Mutating a minibinder against an isochorismatase family protein

Our target is an isochorismatase family protein from Tissierellia: MATFNLNKDDTLFLFIDFQEKLMPAMFENSRVIDISRKAYDFSKIVDVEKLFTTQYRKGLGGLIEEFRDEDHDALDKSEFSCYLNPEIKEKIDKLNKKNIVLFGQEAHICAFQTGRDLLEAGYNVFVVEEAMTSRTLENKKNGIELLRNIGAYIINFELLIFDILKSAKNPSFKEAQALIK

Our starting minibinder is: MSSRDSFDNRSPSDREKMDPLVTLLRVLAGILTQLEESGEEDSEEYRAAQEAFDRAAEELEELTQ

Predicted structure:
Amino acid sequence: MATFNLNKDDTLFLFIDFQEKLMPAMFENSRVIDISRKAYDFSKIVDVEKLFTTQYRKGLGGLIEEFRDEDHDALDKSEFSCYLNPEIKEKIDKLNKKNIVLFGQEAHICAFQTGRDLLEAGYNVFVVEEAMTSRTLENKKNGIELLRNIGAYIINFELLIFDILKSAKNPSFKEAQALIK
Amino acid sequence: MSSRDSFDNRSPSDREKMDPLVTLLRVLAGILTQLEESGEEDSEEYRAAQEAFDRAAEELEELTQ
């Protein structure tokens, strides 16, 4: 029976396709963006590695304003799975983080295929439920349920924060817990 | 607080219109990518797909305003 431990040094946050032309159509996009921005801020506070992708950036646009600092470095793909793209796959494998935490869209397309490919490659995969969406609630539920069934851990944002922090004595605790409020 | 709160308050009819536009954009992105990879950016097929993409993107943007 596998278990998990979200150690900051062994964890990568993967932000999938937070793009200008796609996010406005997503179910609960404002909440997803807010939680995902907070996760991004958290990664900088505790020094967790992060990676951003785009789908066909030329046509579907760059990253939304909330992630503009990462827009230049985002890795573009035409594959739905991030892990089928040779450049993105090489980057993930070189980082060599055991735990990959997924944020973004769409739960039943890019996120599902990415999560499946990462699980098959031997990574532990986590989905932050509040930060994972699709155009419809039905498709979001379907993608997340399938990810759970194939072995991904479906977690919430508070679990993510506290499991990485480990202790209220963590020097970053006050700054990090303020994100949950 | 986010300036994006209005997206979640869109009418069901607006969301129903957005869904097929995103599907169309994804399909056209695939067509455009294939033509770009085969060096056919000067083809009539590419121009037609690009025009259809731009129209769908504009319609989607109008629904999000």

Every structure and outcome here is a computed prediction, and none has been tested by experiment.

1. We begin by mutating the binder: D to Q at position 19, R to F at 26, E to R at 36 and E to A at 41. The first three original residues form salt bridges with target R135, E106 and K58, respectively; E41 sits in a loop without a steady partner. Honestly, this mutant looks like a large step backward in the prediction. It finds no reliable placement on the target, perhaps because three charge pairs go at once. We keep the starting design.

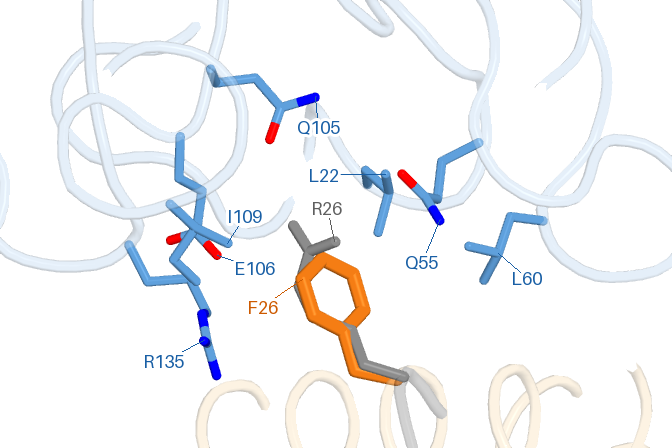
R to F at position 26 near target Q105, E106 and R135, with the old side chain gray, the new one orange and target residues blue. Only one of the repeated predictions is pictured each time, with dashes for its possible hydrogen bonds; only those that persist from model to model count as bonds in the text.

2. Next come R to W at position 4, D to S at 5, F to I at 7 and T to L at 33. Binder R4, in the first helix, pairs with target E66, while the others only graze the surface. These mutations are predicted to weaken binding greatly. The new I7 and L33 rest against target R31 and Y56, but the E66 bridge disappears and binder L32 leaves Y56. Those losses may outweigh the new packing.

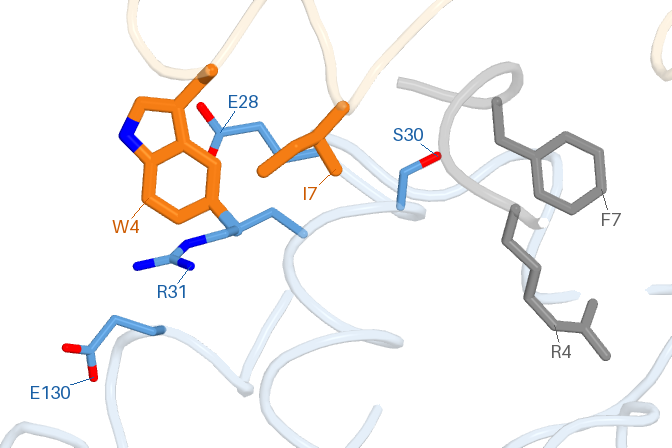
R to W at position 4 and F to I at 7 near target E28, S30 and R31, with the old binder overlaid on the new pose.

3. Now take F to W at position 7, R to Y at 26, V to G at 27 and T to S at 33. Binder R26, in the second helix, bonds with target Q105 and E106 but sits near the positive R135. Binder F7 and T33 make glancing contacts, and V27 has no steady one. Flagging this set: probably tighter than the best design so far, by prediction. W7 nestles against target M23, P24, N29 and I33. Y26 lies against target L22 and I109 and hydrogen bonds to E106, plausibly relieving charge repulsion while keeping a polar partner. S33 meets target Y56 and hydrogen bonds to S78. We cannot divide the credit, and all four mutations carry forward.

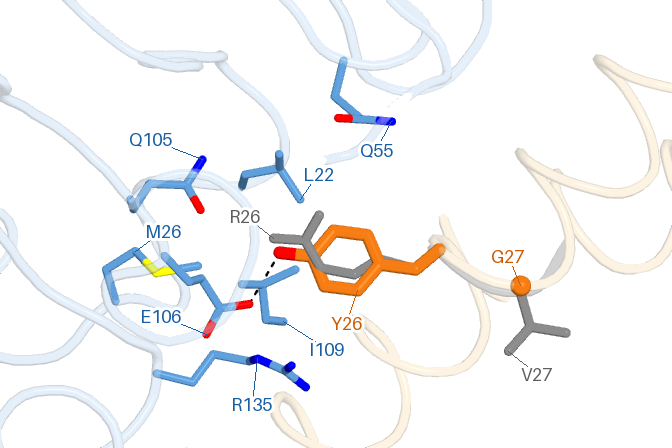
R to Y at position 26 and V to G at 27, near target L22, E106, I109 and R135.

4. On that background we try W to D at position 7, R to S at 15, A to F at 29 and F to Q at 53. Binder W7 covers the patch around target P24, R15 bonds to the target's M26 backbone, and A29 and F53 both touch target Y56. These mutations in the binder: likely a far poorer binder than the best design so far, as modelled. The pose shifts, D7 disengages, and F29 takes over target Y56, G59 and L60 from position 53. The extra bulk at 29 may push the binder out of place.

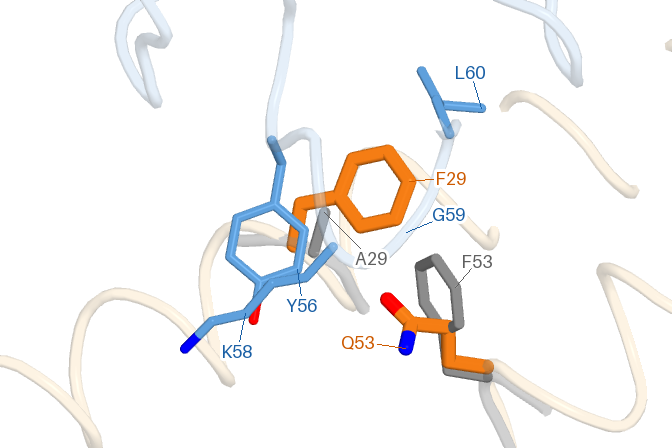
F to Q at position 53 and A to F at 29, near target Y56, K58, G59 and L60.

5. Here we have M to F at position 18 and E to L at 36. Binder M18 leans on target A25, while E36 hydrogen bonds to target Y56 and pairs with K58. For this variant, the predicted affinity declines sharply. F18 still meets A25 and L36 touches K58, but leucine can make neither polar interaction, and binder S33 loses its bond to target S78. The missing polar contacts are a likely cause, though F18 could contribute.

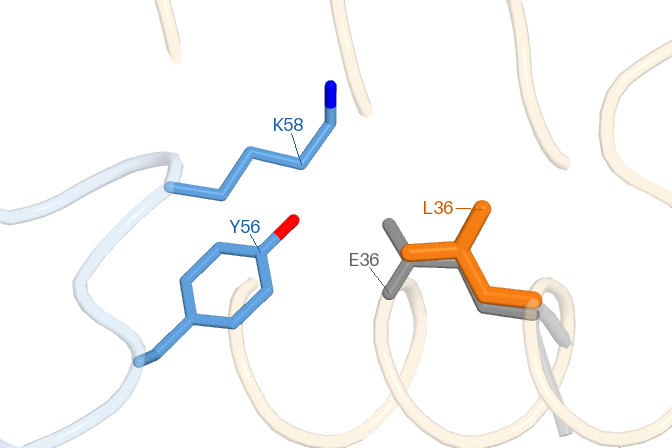
E to L at position 36, beside target Y56 and K58.

6. Consider W to M at position 7 with E to V at 36. The old residues engage separate target patches, around P24 and at Y56 and K58. Honestly, the modelled mutant looks like a step backward. M7 only brushes target E28, V36 has no lasting partner, and the binder shifts, losing its bridge to target E66. Loosening both patches probably lets it slide.

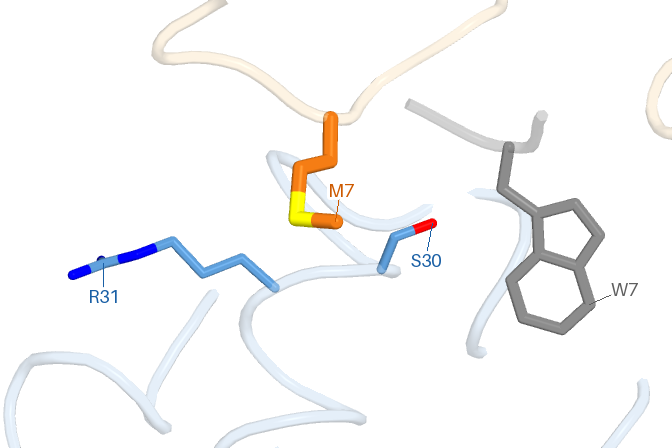
W to M at position 7 near target S30 and R31, with the old binder overlaid on the new pose.

7. This design combines D to E at position 5, R to N at 15, V to M at 22 and F to L at 53. On the target, the old residues respectively graze S30, bond to the M26 backbone, touch R135, and cover Y56, G59 and L60. The combination greatly weakens computed binding. Binder M22 adds contacts with target L22 and A25, but E5 and N15 hold nothing, and L53 keeps only G59. Binder Y26 also leaves target I109. The added packing apparently cannot repay these losses.

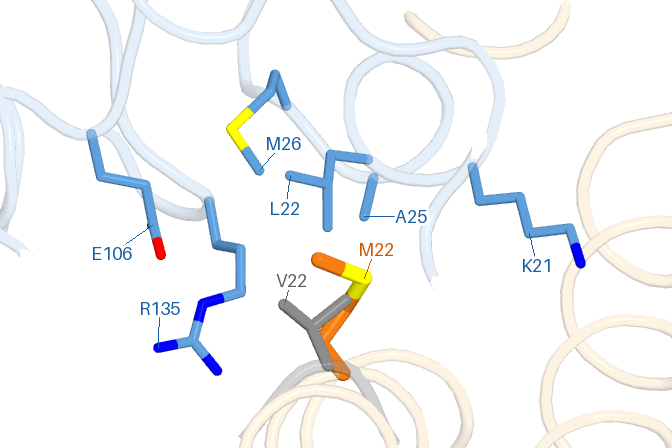
V to M at position 22, near target L22, A25 and R135.

8. We turn to R to K at position 15 and L to F at 32. Binder R15 supplies that backbone bond to target M26, and L32 rests on target Y56. Flagging this pair: the prediction is probably much looser binding than the best design so far. K15 loses the bond despite keeping the charge. F32 stays on Y56, but binder S33 comes off it, and binder Y26 leaves target I109. Lysine may lack arginine's reach, or the larger ring may disturb its neighbours.

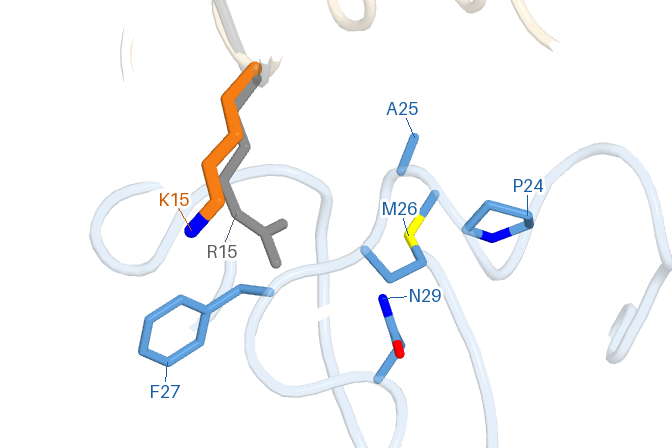
R to K at position 15, near target A25, M26 and F27.

9. Next are D to N at position 19 and L to R at 25, both in the second helix. Binder D19 holds target R135 through a salt bridge and a backbone hydrogen bond, and L25 touches target L60. This pair in the binder: predicted to be a much poorer binder than the best design so far. N19 keeps only the backbone bond. R25 still touches L60 and bonds to the backbone of target K21. Placing a positive charge between a leucine and a lysine may cost more than that bond returns.

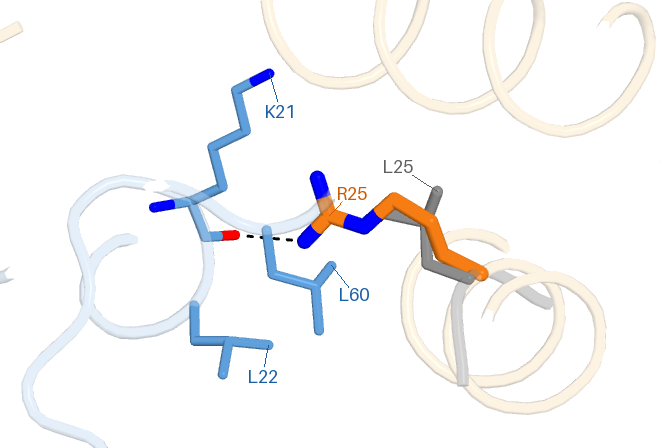
L to R at position 25, near target K21, L22 and L60.

10. Now we make D to S at position 8 and L to V at 25. Binder D8 hydrogen bonds to the backbone and side chain of target S30, and L25 sits against target L60. For this variant, the computed affinity declines steeply. S8 lets go of S30, while V25 still reaches L60. The lost bonds could explain it, but so could a poorer fit of valine in the helix.

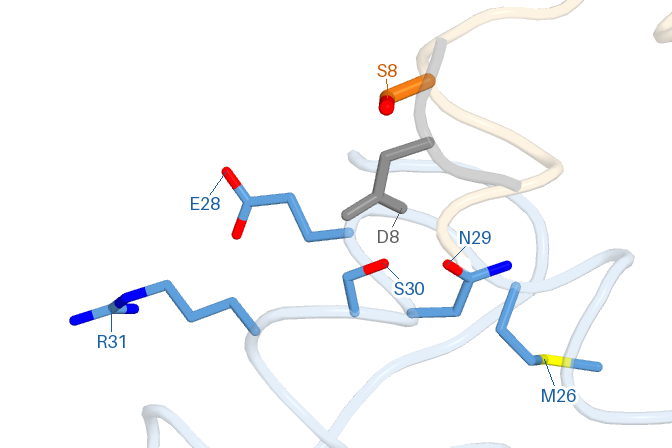
D to S at position 8, near target E28, N29 and S30.

11. Take W to Y at position 7 and E to K at 36. Again, the tryptophan lies around target P24, and the glutamate holds target Y56 and K58. Honestly, this mutant looks like a step backward in predicted binding. Neither new residue keeps a steady contact. The pose moves, bringing binder Y26 against target F80 and breaking the bridge to target E66. K58 plausibly repels the new lysine, and tyrosine may not fill tryptophan's place.

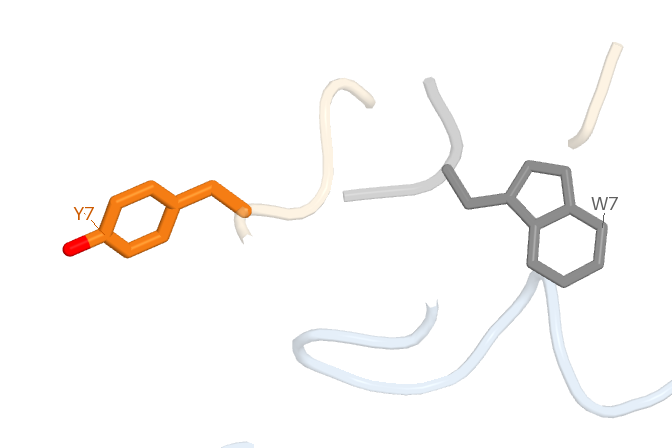
W to Y at position 7, with the old binder overlaid on the new pose.

12. Here the mutations are D to F at position 19 and A to L at 57. Binder D19 pairs with target R135, while A57, in the third helix, has no regular partner. Together they are predicted to strengthen binding. F19 gives up the salt bridge but keeps the backbone bond and lies against target R135 and T136. L57 reaches target K21, which also gains a salt bridge to binder E61. Broader packing probably helps, since arginine and lysine offer nonpolar stems as well as charges. Neither mutation is tested alone, and both carry forward.

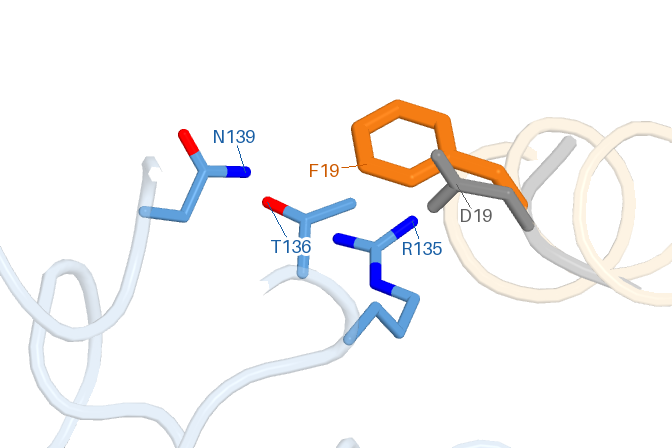
D to F at position 19, near target R135, T136 and N139.

13. From there we try R to Y at position 4, F to I at 19, L to I at 25 and F to M at 53. Their respective target partners include E66, R135, L60 and Y56. Flagging these mutations: probably looser than the best design so far, as computed. Y4 finds target P24, I33 and I64, and I25 keeps L60. However, I19 stops packing against R135, M53 merely skims Y56, and binder E61 loses target K21. Giving up two broad aromatic faces may be the cost.

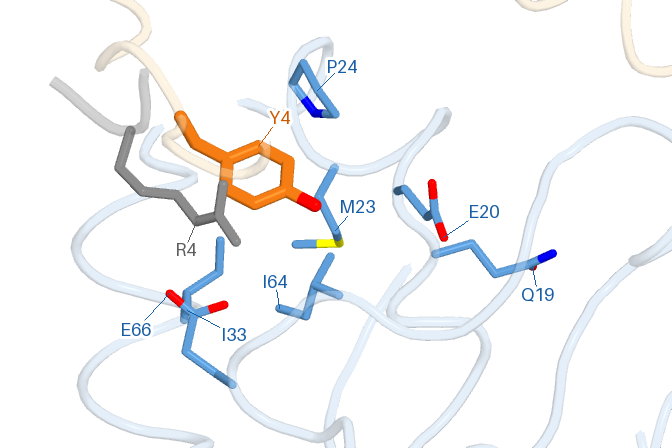
R to Y at position 4, near target P24, I33, I64 and E66.

14. This design has F to H at position 19, E to L at 36, Y to F at 46 and F to M at 53. Binder F19 covers target R135 and T136, E36 and Y46 both hold target K58, and F53 spans target Y56, G59 and L60. This set in the binder: expected to bind far more poorly than the best design so far. H19 loses T136, M53 loses L60, and neither L36 nor F46 can bond to K58. Binder W7 gains packing, but apparently too little to compensate.

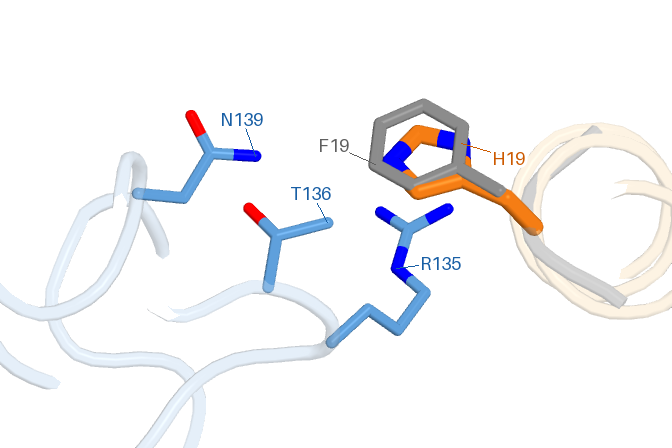
F to H at position 19, near target R135, T136 and N139.

15. Consider R to K at position 4 and T to S at 23. Binder R4 pairs with target E66, and T23 hydrogen bonds to target R135. For this variant, the predicted affinity holds roughly steady. S23 preserves the hydrogen bond, while K4 loses the bridge and binder Y26 slips off target I109, suggesting that neither lost contact is essential. We do not adopt these mutations.

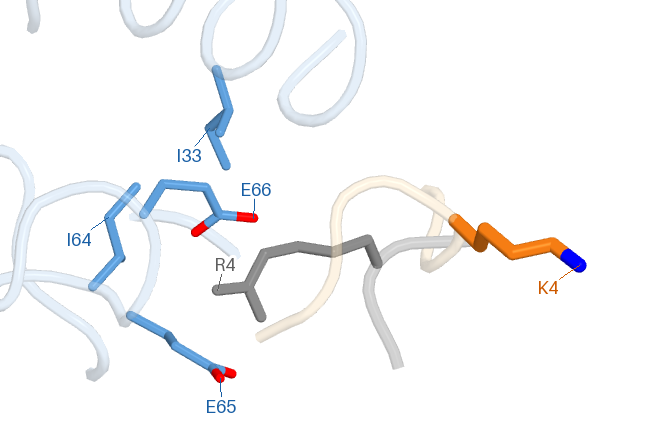
R to K at position 4, near target I64, E65 and E66.

16. We now make D to F at position 8, F to R at 19, E to D at 36 and L to F at 57. In this background binder D8 only grazes target E28, while the other three engage target R135, K58 and K21, respectively. Honestly, this mutant looks like a major predicted step backward. No trustworthy pose emerges, so contacts cannot explain the result. Repulsion from R135 and aspartate's shorter reach toward K58 are possibilities.

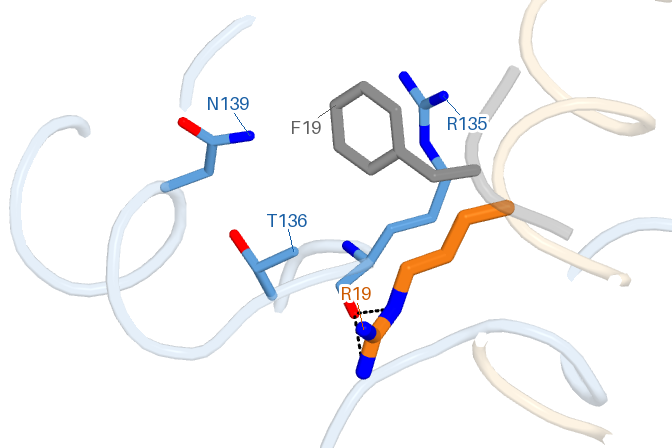
F to R at position 19, near target R135, T136 and N139.

The best overall is design 12, which differs from the start by carrying W7, F19, Y26, G27, S33 and L57: MSSRDSWDNRSPSDREKMFPLVTLLYGLAGILSQLEESGEEDSEEYRAAQEAFDRALEELEELTQ

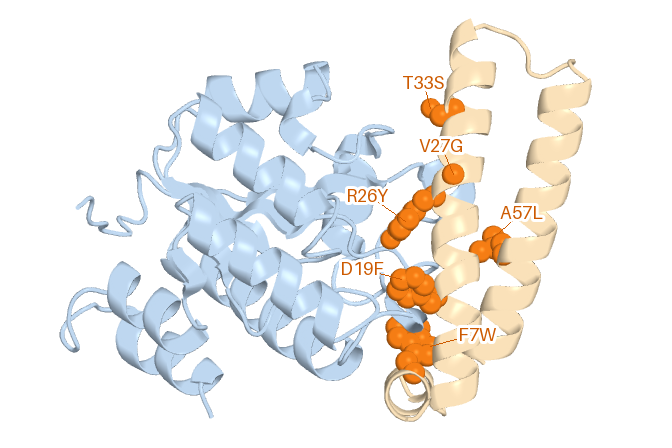
The final complex, with the target pale blue, the binder pale orange and side chains that differ from the start as orange spheres.

So what does this target want? The predictions favor an interface carried by the binder's second and third helices. They favor aromatic side chains at three binder positions: F19 against target R135 and T136, Y26 against target L22 and I109 with a hydrogen bond to E106, and F53 across target Y56, G59 and L60. Leucines at binder positions 25, 32 and 57 suit target L60, Y56 and K21, respectively. Binder W7 belongs to a favorable set, but it is not among the final design's main contacts, so its role is less certain.

Around that packing, the predictions favor well-placed polar groups: binder E36 and Y46 toward target K58, and small hydroxyl side chains at 23 and 33 toward target R135 and S78. They argue against replacing binder E36 or F53, adding bulk at 29 or 32, and putting a positive charge at 19 or 25. Because every design changes several residues together, each of these preferences remains an inference.